The target is the DUF6916 domain-containing protein from Mesorhizobium: MISVTDFDRAVGQTFIVETNGKMVALELSAVKHIANSPREDGGFSLLFKGPREMLLPQATYRFVGSELAHDIFIVPVSQDATSYSYEAVFN

Starting nanobody (both chains are numbered sequentially): EVQVVESGGGLVQPGGSLRLSCAASGFPPGYRIFAMGWYRQAPGNQHERVAIIFSDGSTHYPDSVKGRFTISRDNAKNTGYLQMNSLKSEDTAVYYCATVAIKGRSPSISYWGQGTQVTVSS

This is the structural model for those sequences.
Amino acid sequence: MISVTDFDRAVGQTFIVETNGKMVALELSAVKHIANSPREDGGFSLLFKGPREMLLPQATYRFVGSELAHDIFIVPVSQDATSYSYEAVFN
Amino acid sequence: EVQVVESGGGLVQPGGSLRLSCAASGFPPGYRIFAMGWYRQAPGNQHERVAIIFSDGSTHYPDSVKGRFTISRDNAKNTGYLQMNSLKSEDTAVYYCATVAIKGRSPSISYWGQGTQVTVSS
Repeated sequence: MISVTDFDRAVGQTFIVETNGKMVALELSAVKHIANSPREDGGFSLLFKGPREMLLPQATYRFVGSELAHDIFIVPVSQDATSYSYEAVFN
Repeated sequence: EVQVVESGGGLVQPGGSLRLSCAASGFPPGYRIFAMGWYRQAPGNQHERVAIIFSDGSTHYPDSVKGRFTISRDNAKNTGYLQMNSLKSEDTAVYYCATVAIKGRSPSISYWGQGTQVTVSS
């Protein structure tokens, strides 16, 4: 089960996401807590930044870091000059 | 220009060994290899990751190759290796090296080589 504690220490770390025969490096840029969640330890969201060279469509992807691996559903939510931003919500 | 080149494939009998090499070059200034992975594809199948090594030396393998395959890297040469032991006919595939280089913590894409054929047959 994915837990917020798996990610609290990982802000700033880079994860590899595998898609369509490519690896993409994403940075975990934020972990946010969600009020009034039915989850036992409370709800949370993760914000990832990815490269502008490739937009990841909304889907579940295998995220692999040096210490952990998870399947995470992400949605593209914004972009800026340097990156796309993606959100995963666990509520 | 970024280049990734695999070598070391060939024909080997079941139970044999091969060592694949992956040479990566041409990254922009300030970039370093964060991760290097080996993938394989047999006809009719999707790509399967068989090994990945991160810049801190940590590695991951799927159960299908764990204990038989070992990934390593030589940071001074920007080169990675896949030692494949106890080869089985099921290991027959084209093997691809994929490399991710980053500058600081910037997001990045991977670069892939052309592949090298490994055939395990008696």

All structures and binding changes described here were predicted by computation, not measured.

## Trial 1: F54L/H60D/R105K

In the nanobody's CDR2, F54 lay against target I16, V64, G65 and S66, and H60 touched target V64. In CDR3, R105 met target G12.

With F54L/H60D/R105K, the modelled complex seemed more tightly bound, and this became the working design. D60 formed a salt bridge with target R62, K105 added contact with target E27, and the smaller L54 kept only V64 and G65. Better charge pairing plausibly helped, although no edit was tested alone.

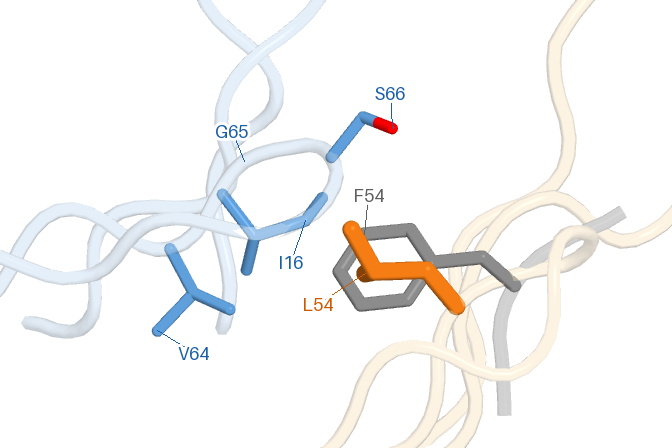
F54L beside target I16, V64, G65 and S66, with the old side chain gray, the new one orange and target residues blue. Only one of the repeated predictions is pictured each time, with dashes for its possible hydrogen bonds; the text counts only contacts that most of the models share.

## Trial 2: D56R/K105L/S110R

Binder D56 hydrogen-bonded to target S66, K105 touched target G12 and E27, and S110 bonded to the backbone of target M23.

The predicted consequence of D56R/K105L/S110R was greatly weakened binding. The complex could not be modelled reliably, so contacts offered no explanation. Two long arginines may have fitted poorly where short polar side chains had sat.

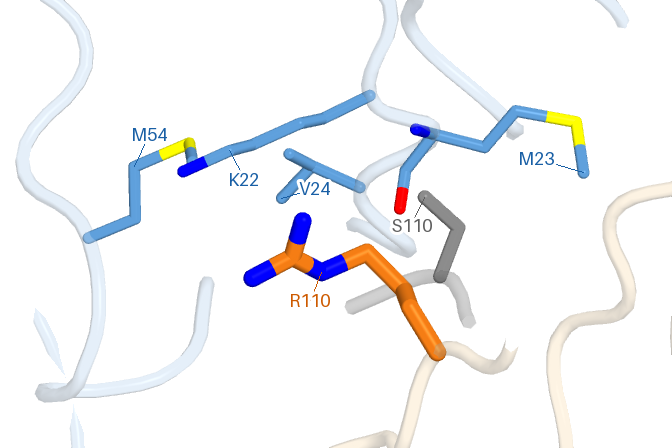
S110R near target K22, M23, V24 and M54.

## Trial 3: A35V/S108G/I109F

Binder A35 rested on target I16, S108 made a main-chain hydrogen bond with target A25, and I109 leaned on target V24.

Note: A35V/S108G/I109F was expected to weaken the complex severely. No dependable binding geometry emerged. Crowding by the two larger side chains, or extra loop flexibility from glycine, could have been responsible.

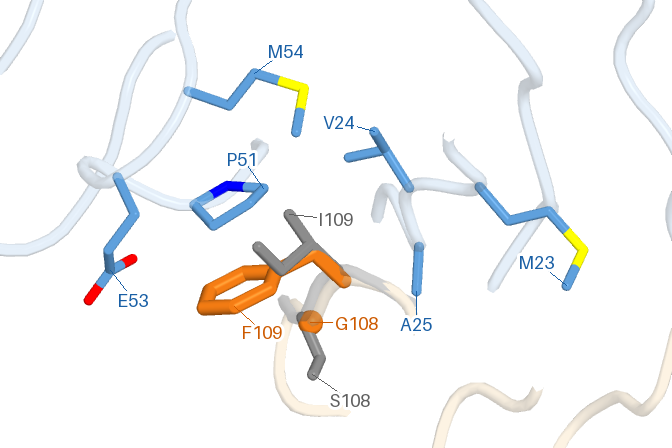
I109F and S108G with target V24, A25, P51 and their neighbors.

## Trial 4: F34M/A98K/S108D

Binder F34 covered target T14 and I16, A98 only grazed target M23, and S108 paired with the backbone of target A25.

With F34M/A98K/S108D, the predicted complex seemed more loosely bound. K98 reached target M23 and bonded to the backbone of G21, but M34 lost target I16 and D108 lost the backbone pairing. The new hydrogen bond apparently could not offset the losses.

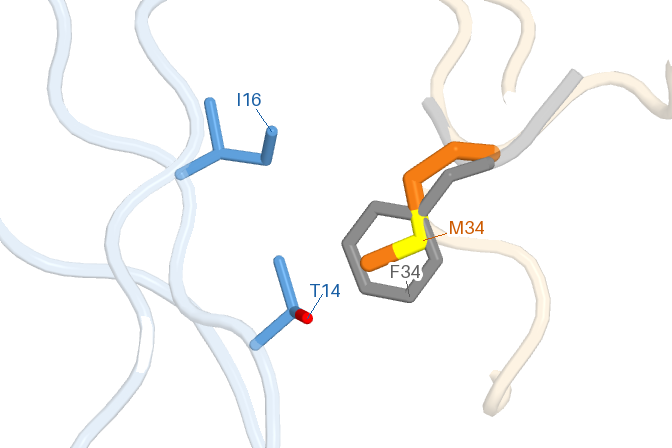
F34M beside target T14 and I16.

## Trial 5: L54F/P107G

Binder L54 contacted target V64 and G65, while P107 sat against target G50 and P51.

The computed consequence of L54F/P107G was weakened binding. F54 regained target I16 and S66, but binder I52 lost target M23 and V64, and binder S58 lost its bond to the target E67 backbone. G107 made little contact. The ring may have displaced its CDR2 neighbors, or removing proline may have loosened CDR3.

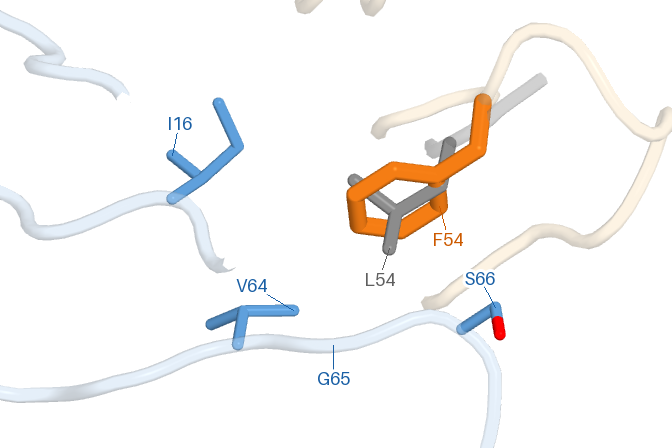
L54F with target I16, V64, G65 and S66.

## Trial 6: I52L/I109V

Binder I52 touched target I16, M23 and V64, and I109 touched target V24.

Note: I52L/I109V was expected to leave binding about unchanged, and the edits were not kept. L52 held target I16 and V64 but lost M23, while V109 met target P51 instead of V24. These conservative edits seemed to exchange nonpolar contacts of similar value.

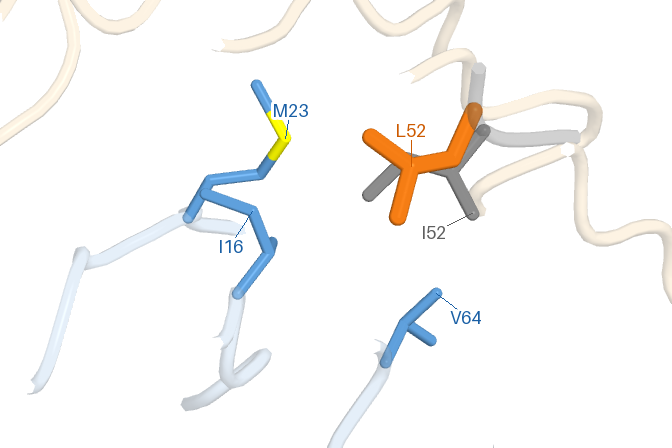
I52L among target I16, M23 and V64.

## Trial 7: S108T/S110Q

Both CDR3 serines made backbone-to-backbone hydrogen bonds with a target strand, S108 with target A25 and S110 with target M23.

With S108T/S110Q, the modelled complex seemed far more tightly bound, and both edits entered the working design. The two main-chain pairings disappeared. T108 only brushed target A25, while Q110 still lay against target M23 and bonded to its backbone. Elsewhere, binder L54 reached target I16, and binder R49 no longer sat close to target R62. Relief of that charge repulsion may have helped, since the local contacts did not explain so large a gain.

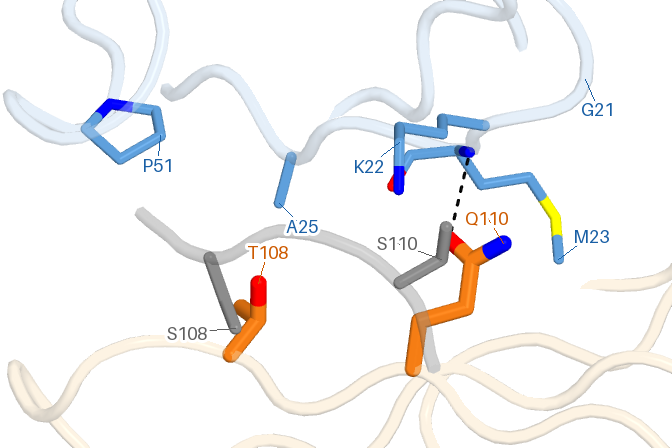
S110Q and S108T with target G21, K22, M23, A25 and P51.

## Trial 8: L54F/S58K

Binder L54 now lay on target I16 and V64. S58 nestled against target G65 and bonded to the backbone of target S66 and E67.

The predicted consequence of L54F/S58K was much weaker binding. The nanobody could not be placed with confidence. Lysine probably could not reproduce serine's short-range bonds to this loop, and phenylalanine may have added crowding.

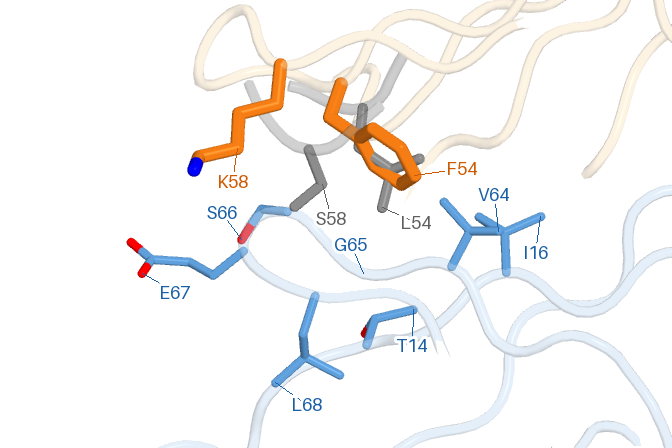
L54F and S58K near target I16, V64, G65, S66 and E67.

## Trial 9: I52L/S58P

Binder I52 contacted target I16, M23 and V64, and S58 held the target backbone at S66 and E67.

Note: I52L/S58P was expected to weaken the complex. L52 again lost target M23. P58 touched target S66 but, having neither a hydroxyl nor a backbone NH, made neither hydrogen bond. Because I52L had been tolerated alongside I109V in trial 6, proline was the likelier cause.

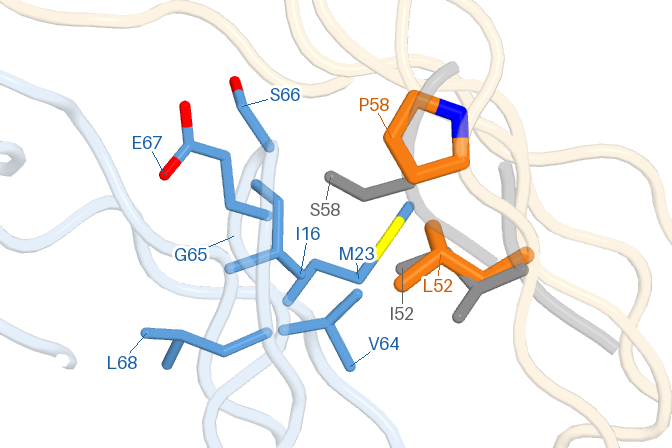
S58P and I52L with target I16, M23, V64, S66 and E67.

## Trial 10: D56S/D60Y/K105N

Binder D56 bonded to the backbone of target S66. D60 and K105 formed salt bridges with target R62 and E27, respectively.

With D56S/D60Y/K105N, the computed complex seemed far more loosely bound. Y60 kept target V64 and bonded to the G65 backbone, but S56 scarcely reached target S66, and N105 had no stable partner. Losing both salt bridges was a likely cost, as was the renewed approach of binder R49 to target R62.

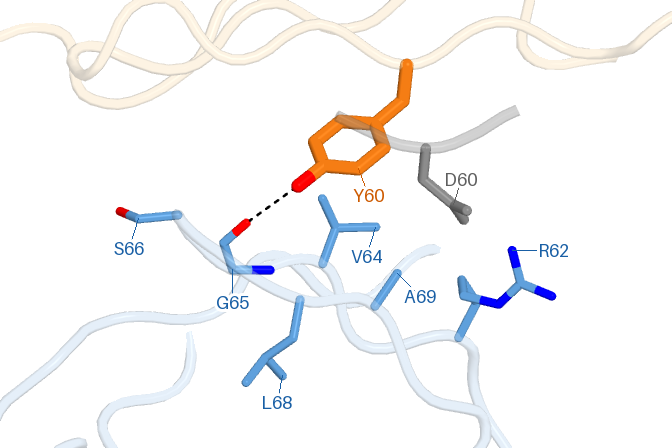
D60Y beside target R62, V64, G65 and A69.

## Trial 11: I33V/I102L/S106R

Binder I33 in CDR1, like I102 and S106 in CDR3, had no lasting contact with the target.

The predicted consequence of I33V/I102L/S106R was strengthened binding, and all three edits joined the working design. L102 reached target T14, whereas V33 and R106 remained without stable partners. Binder A35 gained target M23, and binder K105 bonded to the target G12 backbone. Leucine's different branching may have suited the surface at T14, though indirect effects of the other edits could not be excluded.

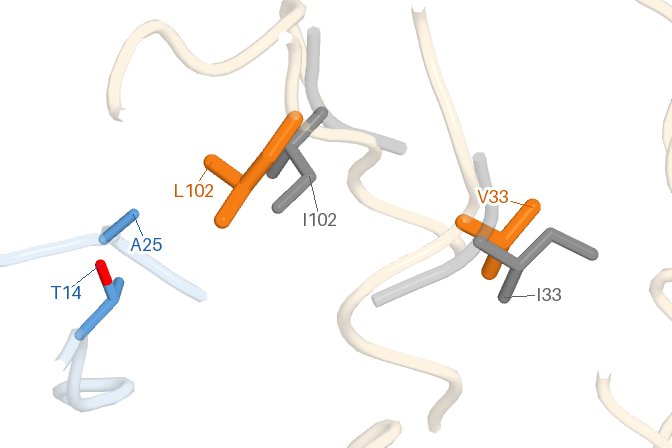
I102L and I33V with target T14 and A25.

## Trial 12: F34W/I52L/Q110Y

Binder F34 covered target T14 and I16, I52 now touched target E18 and M23, and Q110 bonded to the target backbone at G21 and M23.

Note: F34W/I52L/Q110Y was expected to weaken the complex greatly. W34 added target F15, L52 shifted to target I16 and V64, and Y110 kept the bond to G21 but not the one to M23. Target E18 lost both its hydrogen bond to binder Y39 and its salt bridge to binder R49. The larger rings may have shifted the nanobody enough to break these framework contacts.

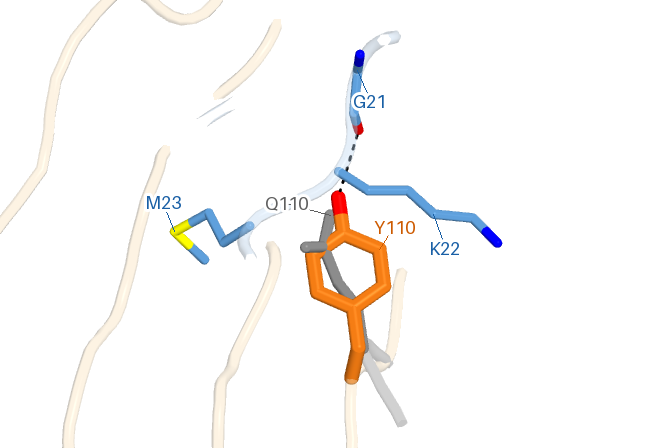
Q110Y next to target G21, K22 and M23.

## Trial 13: S58Y/D60W/P107F

Binder S58 bonded to the target loop at S66 and E67, D60 paired with target R62, and P107 rested on target A25.

With S58Y/D60W/P107F, the modelled complex seemed much more loosely bound, and no trustworthy arrangement was found. Three aromatic side chains probably demanded too much room, and tryptophan could not supply aspartate's charge.

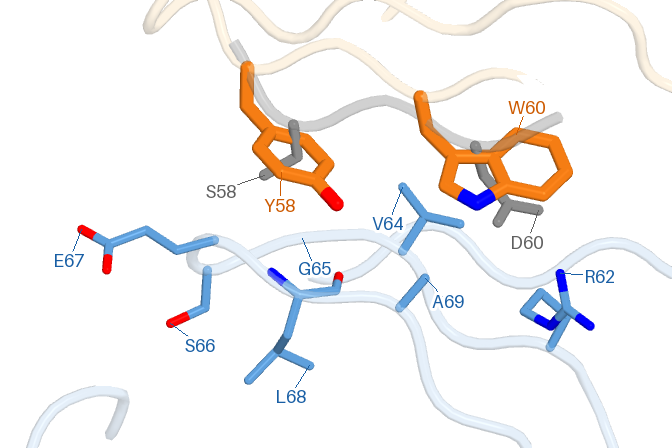
S58Y and D60W near target R62, V64, S66 and E67.

## Trial 14: L102H/P107V

Binder L102 touched target T14, and P107 touched target A25.

The computed consequence of L102H/P107V was weakened binding. Neither new residue kept a steady hold on the target, and binder A35 lost target M23. The more polar histidine may have been a poor substitute for leucine, while valine lacked the ring with which proline restrains a loop.

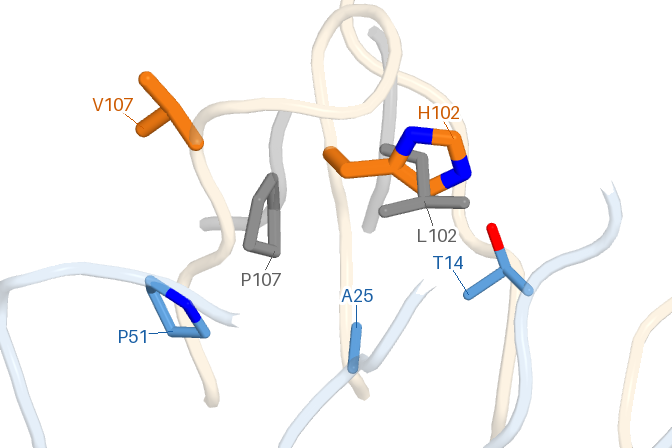
L102H and P107V with target T14, A25 and P51.

## Trial 15: F34Y/L54F/K105R

Binder F34 and L54 shared target I16, also touching target T14 and V64, respectively. Binder K105 bonded to the target G12 backbone and lay against E27.

Note: F34Y/L54F/K105R was expected to weaken the complex sharply. The structure was too uncertain for contacts to be read. Each edit added bulk, perhaps more than the site could absorb at once. F54 and R105 had both been in the starting design, so neither was inherently incompatible with a modelled complex.

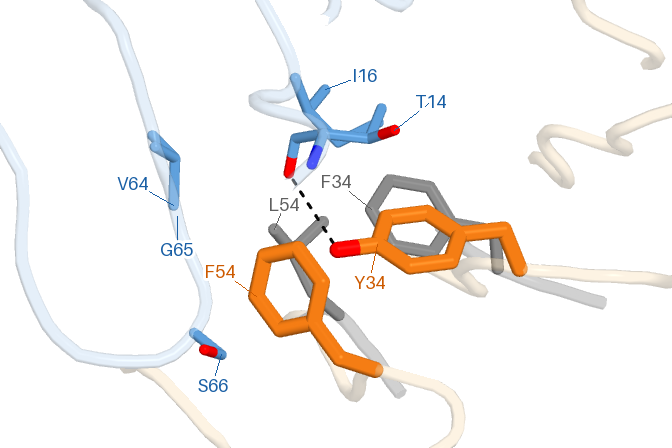
L54F and F34Y with target T14, I16, V64, G65 and S66.

## Trial 16: L102I/K105S/Q110S

Binder L102 met target T14, K105 spanned target G12 and E27, and Q110 bonded to the target backbone at G21 and M23.

With L102I/K105S/Q110S, the predicted complex seemed far more loosely bound. I102 only skimmed target T14 and A25. S105 hydrogen-bonded to target E27 and S110 restored main-chain pairing with target M23, but the bonds to G12 and G21 vanished. The serines probably lacked the reach of lysine and glutamine.

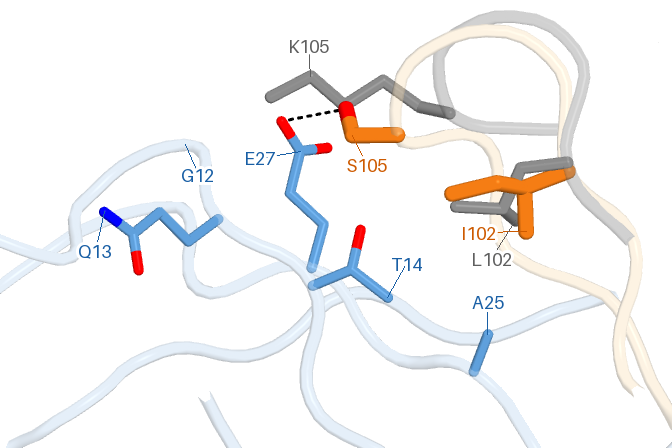
K105S and L102I near target G12, T14, A25 and E27.

## Trial 17: D60H/T108S/Q110S

These edits restored three starting residues. Binder D60 had paired with target R62, T108 had no stable contact, and Q110 had bonded to target G21 and M23.

The predicted consequence of D60H/T108S/Q110S was greatly weakened binding. Both serines recovered their main-chain pairing, and H60 bonded to the target G65 backbone. However, the salt bridge was gone, and binder L54 left target I16 and V64. As in trial 7, main-chain pairing seemed to matter less than the fit of the wider interface.

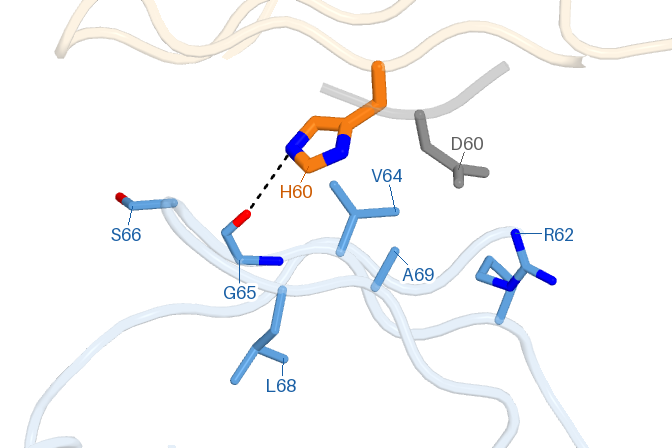
D60H beside target R62, V64, G65 and A69.

## The resulting design

The best design came from trial 11 and was predicted, with a confidently modelled interface, to bind far better than the start. It carried I33V/F54L/H60D/I102L/R105K/S106R/S108T/S110Q.

Final sequence: EVQVVESGGGLVQPGGSLRLSCAASGFPPGYRVFAMGWYRQAPGNQHERVAIILSDGSTDYPDSVKGRFTISRDNAKNTGYLQMNSLKSEDTAVYYCATVALKGKRPTIQYWGQGTQVTVSS

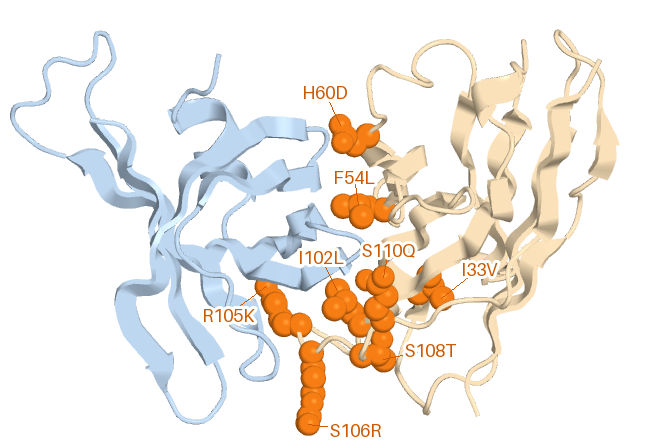
The whole final complex, with the target pale blue, the binder pale orange and side chains that differ from the start as orange spheres.

## What this target wants

The predictions favored moderately sized nonpolar side chains over target T14, I16, M23 and V64, supplied by binder F34, A35, I52, L54, V100 and L102, with P107 against target A25. Around this patch they favored complementary polar partners: binder Y39 and R49 at target E18, an acidic D60 opposite target R62, and a long, basic K105 near target G12 and E27.

Exposed target backbone suited hydrogen-bonding side chains of matching length, namely the short binder D56 and S58 at the target S66–E67 loop, and the longer Q110, introduced together with T108, at target G21 and M23. The predictions disfavored combinations that put larger rings at binder positions 34 or 54, replaced S58 or P107, removed the charge at 60 or 105, or exchanged Q110 for serine or tyrosine. Since edits always came in groups, each single-position preference remained an inference.